Recognition of an HPr phosphocarrier protein by a minibinder

The target is an HPr family phosphocarrier protein from Atopobiaceae, possibly one domain of it. Its site spans two helices and neighboring strands and loops, with a hydrophobic patch bordered by polar and charged side chains.

Target sequence: MAEKSFQYMVTDAAGLHARPASDLSKFAKSLGSKVTLVKGDKRVDAKSVLMIMAAGVSQGNTVTFEVSGDDAEREAAELEEFCKQNL

Starting binder, 93 residues: SNYMILTKNDLKRLIRDYIENGPDPDDKDAIRDFQDDLLDFLEAIENGKNKEAKLKMPLSDIRKLIKLLRKILAAGELTHDGLYKVIDVIDEL

A model of the two together, with the target as the first chain:
Amino acid sequence: MAEKSFQYMVTDAAGLHARPASDLSKFAKSLGSKVTLVKGDKRVDAKSVLMIMAAGVSQGNTVTFEVSGDDAEREAAELEEFCKQNL
Amino acid sequence: SNYMILTKNDLKRLIRDYIENGPDPDDKDAIRDFQDDLLDFLEAIENGKNKEAKLKMPLSDIRKLIKLLRKILAAGELTHDGLYKVIDVIDEL
């Protein structure tokens, strides 16, 4: 089982509130890998809109995405591109 | 790893934030996903299976919310009104 992680600084003015959280969770659900959003000490399932919102990510915050699965390297790259285009 | 400690007021705030700042009310798929995620969260808390958070709320109250969400989802009530019903019940607990 492969693991890949990357950091991303959120640029959306609303951070990862309801709308960006919904977009992120929908994209993450399309991946076969487990996707964990890490902000400070908080680790949440990135496939859950509620948990993304609960993590309290604001504009300018840097988060880590941890992708774990047989396709983790490819899917982490896809997720990073999603972040750059949408978050 | 550390668990987030969420209160009933935190839960209300998250639901209200979703209603006010989330996807368009006409986006039924997004509302369903949020309702499903909320139900999954509460069920995991009820069963002691949530590895990300704890909810500072009596178990009996958590069960009441689970029953309400199951009813809302079974009825196909994919609306902000359904989510307001959840907030209203939390206010009464």

All structures and outcomes here are computed, so each statement about binding is a prediction from a modeled interface.

Initially, the binder's Leu14, Asp17 and Tyr18 (first helix) and Phe34 and Phe41 (second helix) cover the target's hydrophobic stretch from Val49 to Ala54. Binder Met4, Asp37 and Glu52 work along its edges. Each candidate mutates the running best, at first the starting binder, and is compared with it.

N2Y+L14M+G22P+E52H is predicted to impair binding severely. Met14 keeps the leucine's partners, and Tyr2 settles against the target's Asp41. In a binder loop, however, His52 trades the glutamate's hold on target Asp45 and Met51 for contact with Arg43, and binder Asp37 loses its salt bridge to target Lys29. Either loss could contribute.

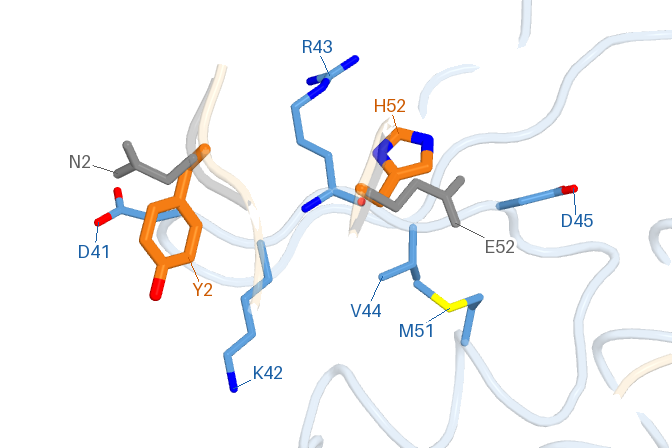
E52H and N2Y near target Asp41, Arg43 and Asp45, with old side chains gray, new ones orange and target residues blue. Throughout, dashed lines are the polar contacts of just the one model drawn; a bond that most other predictions lack is treated as absent in the text.

For D17I+P23L+D37E+E52W, the prediction is also greatly impaired binding. Ile17 lets go of the target's Met53, and Leu23 of its Ser22. The longer Glu37 hydrogen-bonds to target Ser48 but misses Lys29, while Trp52 lies across the target strand without the former backbone bond to Asp45. Greasier side chains do not necessarily pack better.

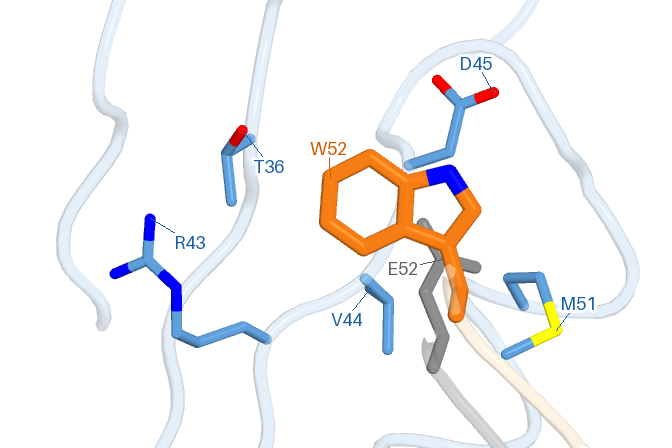
E52W beside target Thr36, Arg43, Val44 and Asp45.

N2Y+D37Y is predicted to impair binding sharply. Binder position 2 only grazes the target before and after, which casts suspicion on position 37. Tyrosine there hydrogen-bonds to target Ser48 and the Leu50 backbone but cannot form a salt bridge with Lys29. Its bulk may also shift the fit, since binder Tyr18 leaves target Met53.

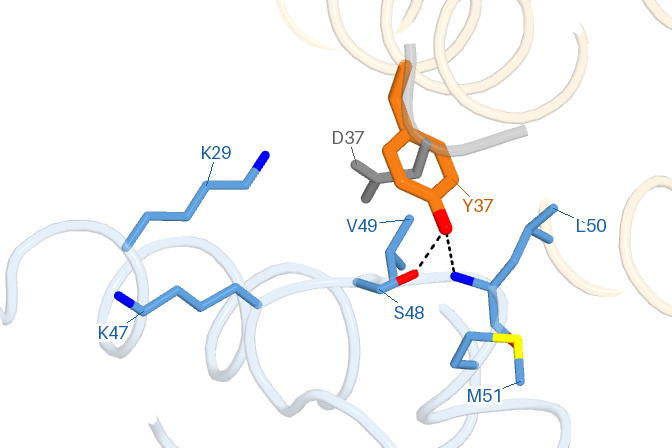
D37Y among target Lys29, Ser48, Val49 and Leu50.

With L14G+G22E+D33W+D37Q, binding is predicted to be heavily impaired, and the complex cannot be modeled reliably. Glycine removes the side chain that covered target Leu50, Met53 and Ala54, and it tends to destabilize helices. Two acids near target Lys29 also disappear. These explanations remain conjecture.

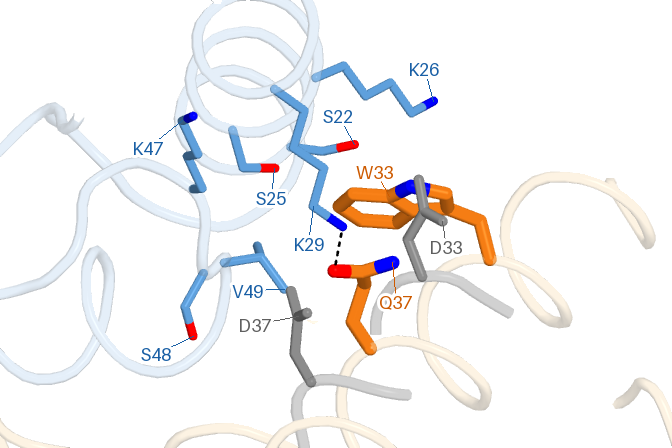
D37Q and D33W with target Lys26, Lys29 and Ser48.

S1D+L6I+G22A+F34Y is predicted to impair binding greatly. The first three positions have little or no contact either way. Tyr34 retains target Val49 but loses Leu50, and binder Pro23 leaves target Ser22. The added hydroxyl may be unwelcome on this nonpolar patch, though it is not tested alone.

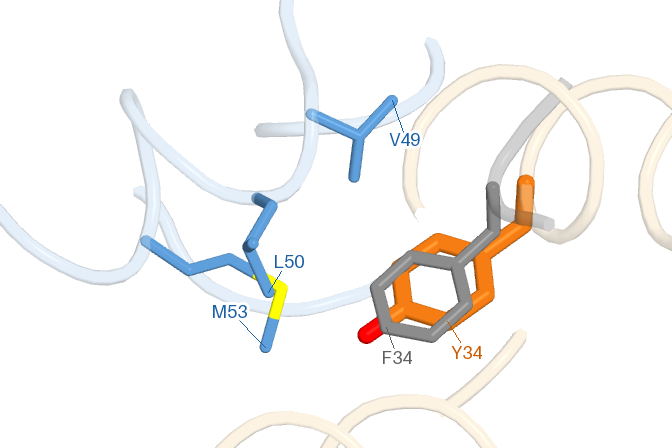
F34Y facing target Val49, Leu50 and Met53.

A more moderate impairment of binding is predicted for S1D+L14Y+Y18L+F34M. Asp1 stays clear of the target, Tyr14 preserves the leucine's contacts, and Leu18 adds target Ala18. Met34, though, loses both target Val49 and Leu50, and binder Asp37 no longer bonds to the Val49 backbone. A flexible chain seems a poor replacement for the phenyl ring.

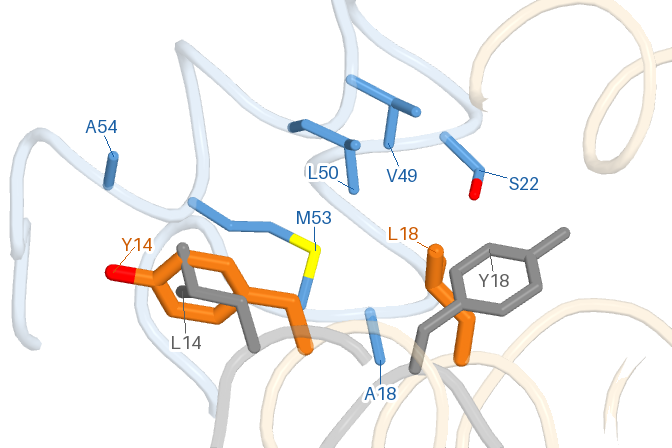
Y18L and L14Y against target Ala18, Val49, Leu50 and Met53.

L6A+L14M+D17S+D37I is predicted to impair binding drastically and yields no dependable arrangement. Isoleucine at binder position 37 offers neither a charge for target Lys29 nor a side-chain hydrogen bond for the Val49 backbone, while positions 6 and 17 shrink. The individual effects cannot be separated.

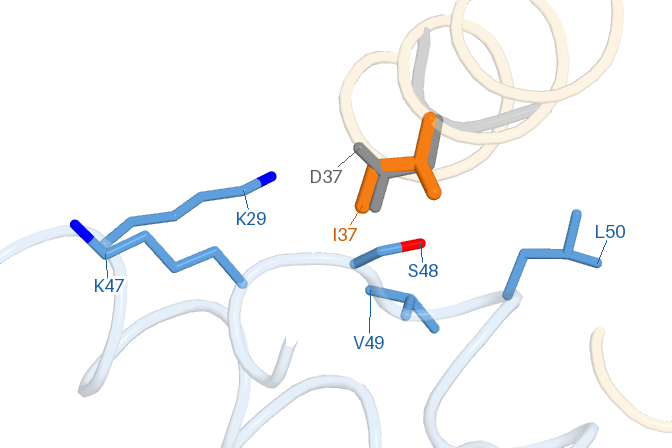
D37I, overlaid on the earlier design's pose, near target Lys29, Ser48 and Val49.

Binding is predicted to be severely impaired by D17Y+Y18V+E52K+A53E, whose placement on the target is also uncertain. Valine has less reach than the ring that spanned target Val49 and Met53. Lys52 reverses the binder's charge near target Arg43, which might add repulsion.

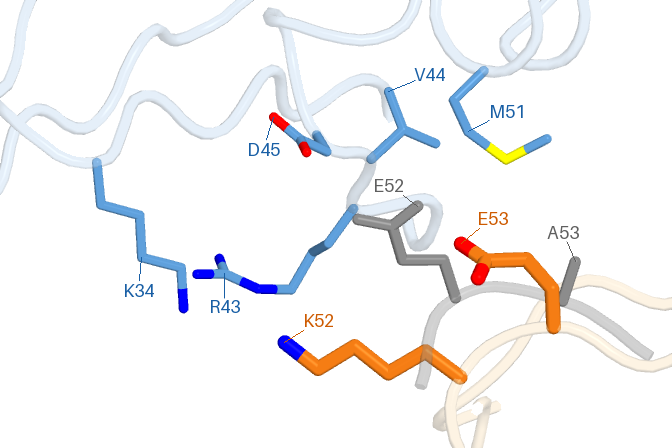
E52K and A53E with target Arg43, Val44, Asp45 and Met51.

D17T+Y18L+D37T+F41L is likewise predicted to impair binding greatly, leaving no trustworthy contacts to inspect. It removes two binder rings from the hydrophobic patch, including the one over target Leu50 and Met51. It also places two threonines, which are poor helix formers, within helices.

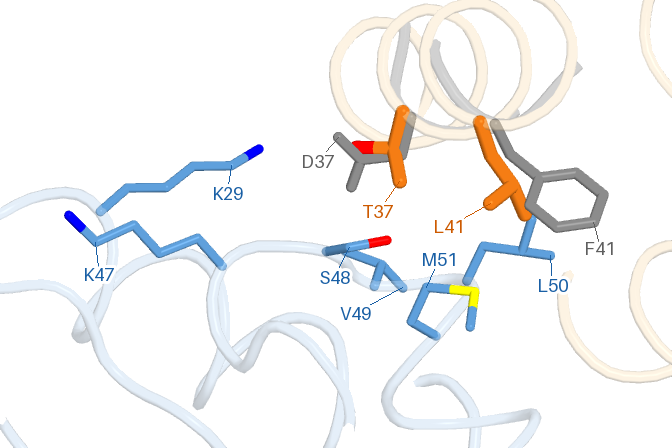
D37T and F41L, superimposed on the earlier design's pose, beside target Lys29, Leu50 and Met51.

L6Y+D17E+N21K+D24G is predicted to leave binding essentially unchanged. Tyr6, on the binder's first strand, reaches target Met51 and Ala54, and the longer Glu17 hydrogen-bonds to target His17 while keeping Met53. Positions 21 and 24 are peripheral. The gains may be offset as binder Met4 and Glu52 give up contacts, and the mutations are not retained.

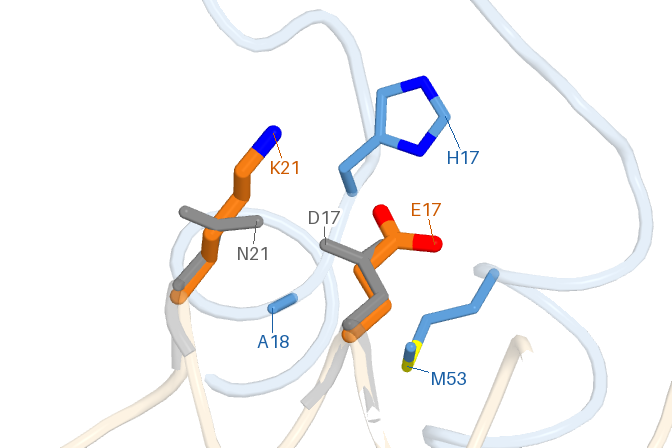
D17E and N21K near target His17, Ala18 and Met53.

N2Y+D17V+Y18K+P23F brings a large predicted impairment of binding. Val17 and Lys18 both abandon target Met53, and the lysine also leaves Val49, bonding to Ser22 instead. Phe23 loses the proline's packing. New contacts, such as binder Tyr2 on target Asp41, apparently cannot repay the uncovered hydrophobic surface.

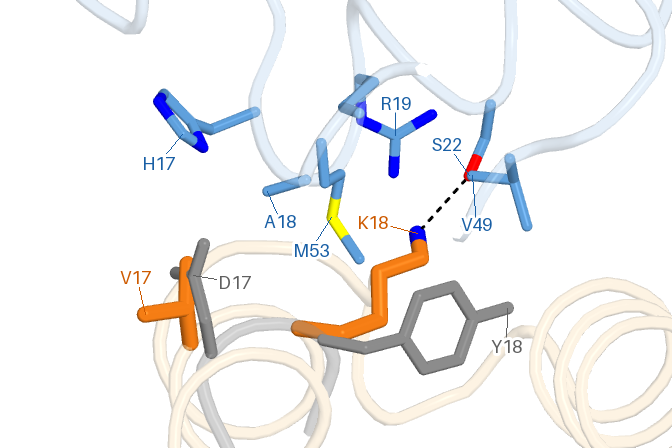
Y18K and D17V with target Ser22, Val49 and Met53.

M4A+L6P+G22T+F41I is predicted to impair binding substantially. Ile41 keeps the phenylalanine's partners, but Ala4 is too short to pack on target Lys42 and Ala54 as methionine did. Proline may distort the same binder strand, and binder Glu52 loses target Val44 and its bond to the Asp45 backbone.

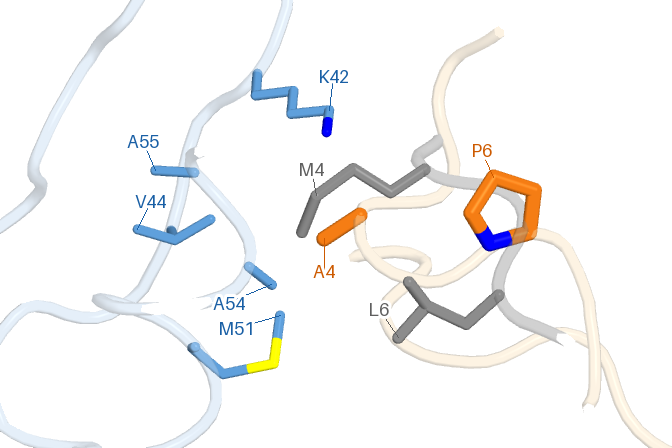
M4A and L6P opposite target Lys42, Val44 and Ala54.

The candidate Y18I+N21D+F41I+E52W is predicted to impair binding strongly. Ile18 exchanges target Val49 for Ala18, while positions 21 and 41 keep their neighbors. Trp52 loses target Asp45 and Met51, and the salt bridge from binder Asp37 to target Lys29 breaks. Like histidine, tryptophan fails to reproduce the backbone bond of Glu52.

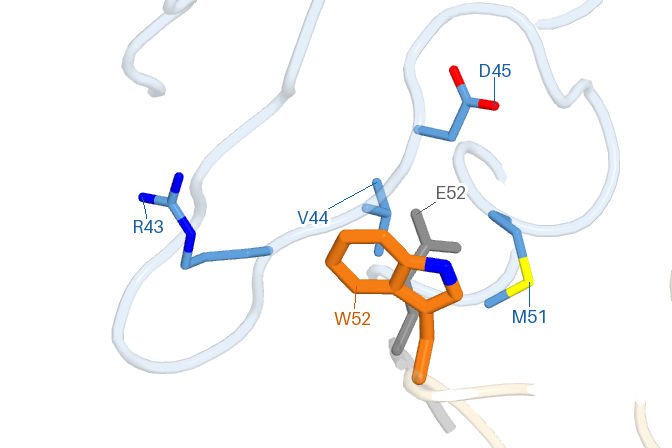
E52W with target Arg43, Val44, Asp45 and Met51.

For D17S+N21Q+F34R+E52A, binding is predicted to be badly impaired, with no credible model of the complex. Arg34 puts a charge where a ring covered target Val49 and Leu50, and Ala52 has no side-chain group to bond with the target's Asp45 backbone. Both are plausible costs.

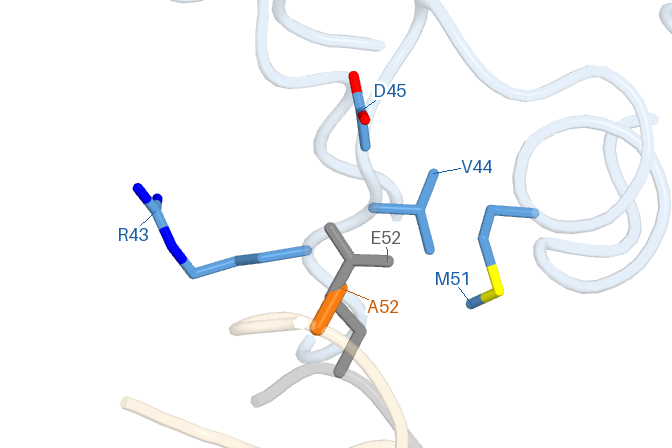
E52A near target Val44, Asp45 and Met51.

Y18F+L38M is predicted to improve binding and becomes the running best. Without the hydroxyl, Phe18 keeps target Met53 and touches Ala18 in place of Val49. On the binder's second helix, Met38 packs against target Leu50, which the leucine only brushed. Both mutations plausibly refine the nonpolar fit, and neither can be credited separately.

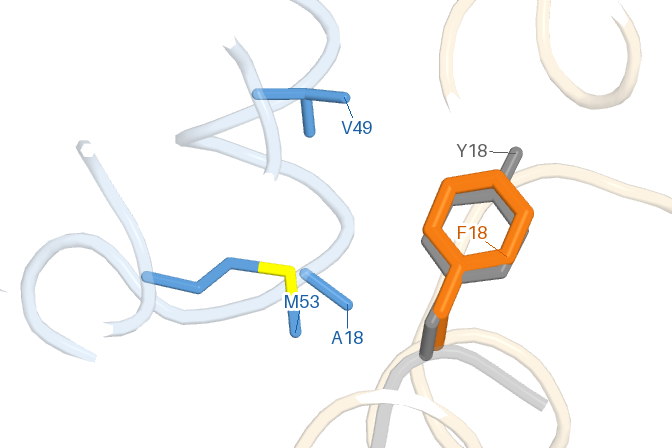
Y18F among target Ala18, Val49 and Met53.

Added to this new background, D17E+E92K is predicted to make little difference to binding and is set aside. Glu17 again hydrogen-bonds to target His17, and the binder's Gly22 backbone bonds to target Arg19, but Phe18 slips off target Ala18. Lys92 makes no lasting contact. Exposed hydrogen bonds compete with water, which may explain the small return.

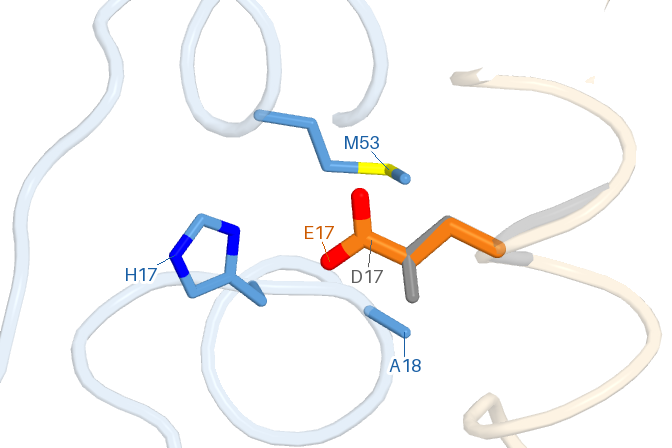
D17E beside target His17, Ala18 and Met53.

Binding is predicted to improve with D17E+D37S+N50S+A74G, and all four mutations enter the running best. Glu17 packs on target His17 and Met53, while binder positions 50 and 74 stay off the interface. Ser37 gives up the salt bridge to target Lys29 and moves its backbone hydrogen bond from Val49 to Leu50. Binder Asp33 now pairs with Lys29, Asn2 bonds to target Asp41, and Phe18 returns from target Ala18 to Val49.

Since D17E made little difference in the previous candidate, serine is the likeliest contributor, though it is not isolated. Glutamate and tyrosine at 37 also reached the Leu50 backbone, so the advantage may lie in doing so with a small side chain.

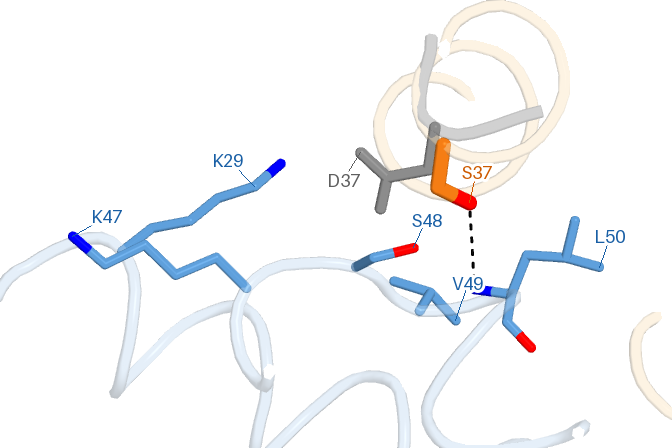
D37S with target Lys29, Ser48, Val49 and Leu50.

M4R+L6E+G22D+D33I is predicted to impair binding severely. Arg4 loses the methionine's packing and brings a like charge toward target Lys42, while Glu6 withdraws from target Ala54. Ile33 touches target Lys26 and Val49 but forfeits the Lys29 salt bridge. Binder Glu17 also loses its partners, and fresh contacts from binder Tyr3 and Ile5 suggest a shifted fit.

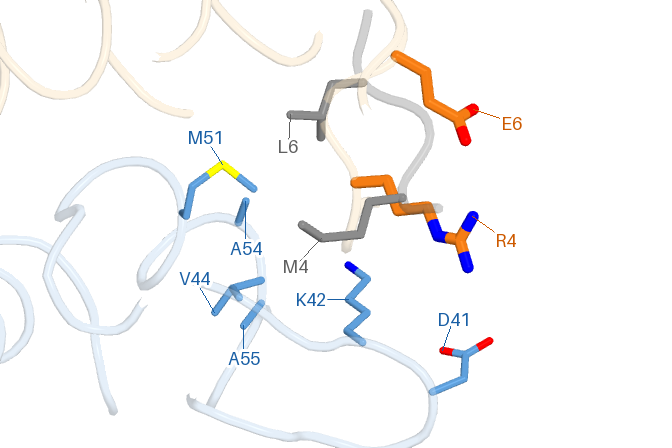
M4R and L6E opposite target Lys42, Met51 and Ala54.

No appreciable change in binding is predicted for I72Q+I90M. These positions, in the binder's third and fourth helices, have no steady contact with the target before or after mutation, and the running best stands.

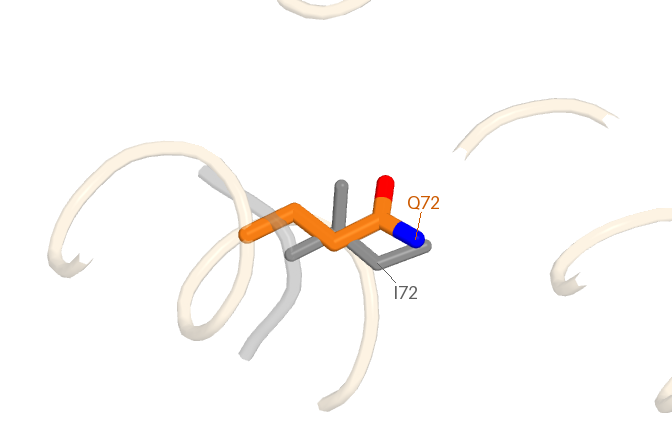
I72Q, with no target residue near enough to be drawn.

The best design overall carries D17E+Y18F+D37S+L38M+N50S+A74G. It is predicted to improve binding over the start, and its interface is modeled with confidence.

Final binder: SNYMILTKNDLKRLIREFIENGPDPDDKDAIRDFQDSMLDFLEAIENGKSKEAKLKMPLSDIRKLIKLLRKILGAGELTHDGLYKVIDVIDEL

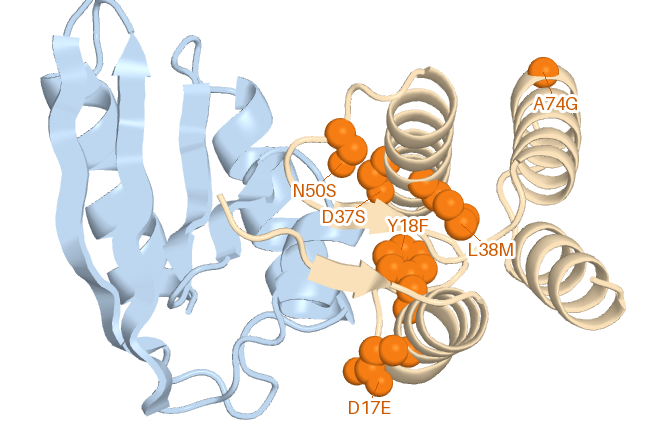
The final complex, with the target pale blue, the binder pale orange and side chains that differ from the start as orange spheres.

The predictions favor close nonpolar coverage of the target's Val49, Leu50, Met51, Met53 and Ala54. The binder supplies it with leucine at 14, phenylalanine at 18, 34 and 41, and methionine at 4 and 38. Around this core, they favor a small hydrogen-bonding residue at 37 for the target's Leu50 backbone, glutamate at 52 for its Asp45 backbone, and an acid within reach of its Lys29, here Asp33. Binder Glu17 on target His17, Pro23 on Ser22, Asn2 on Asp41 and Asp27 on Lys26 complete the rim.

The predictions disfavor candidates that put charges at binder positions 4, 18 or 34, strip the side chain from 4 or 14, add bulk at 37, or replace Glu52. Because the mutations came in groups, these preferences are inferences, and whether any of the designs really binds is unknown.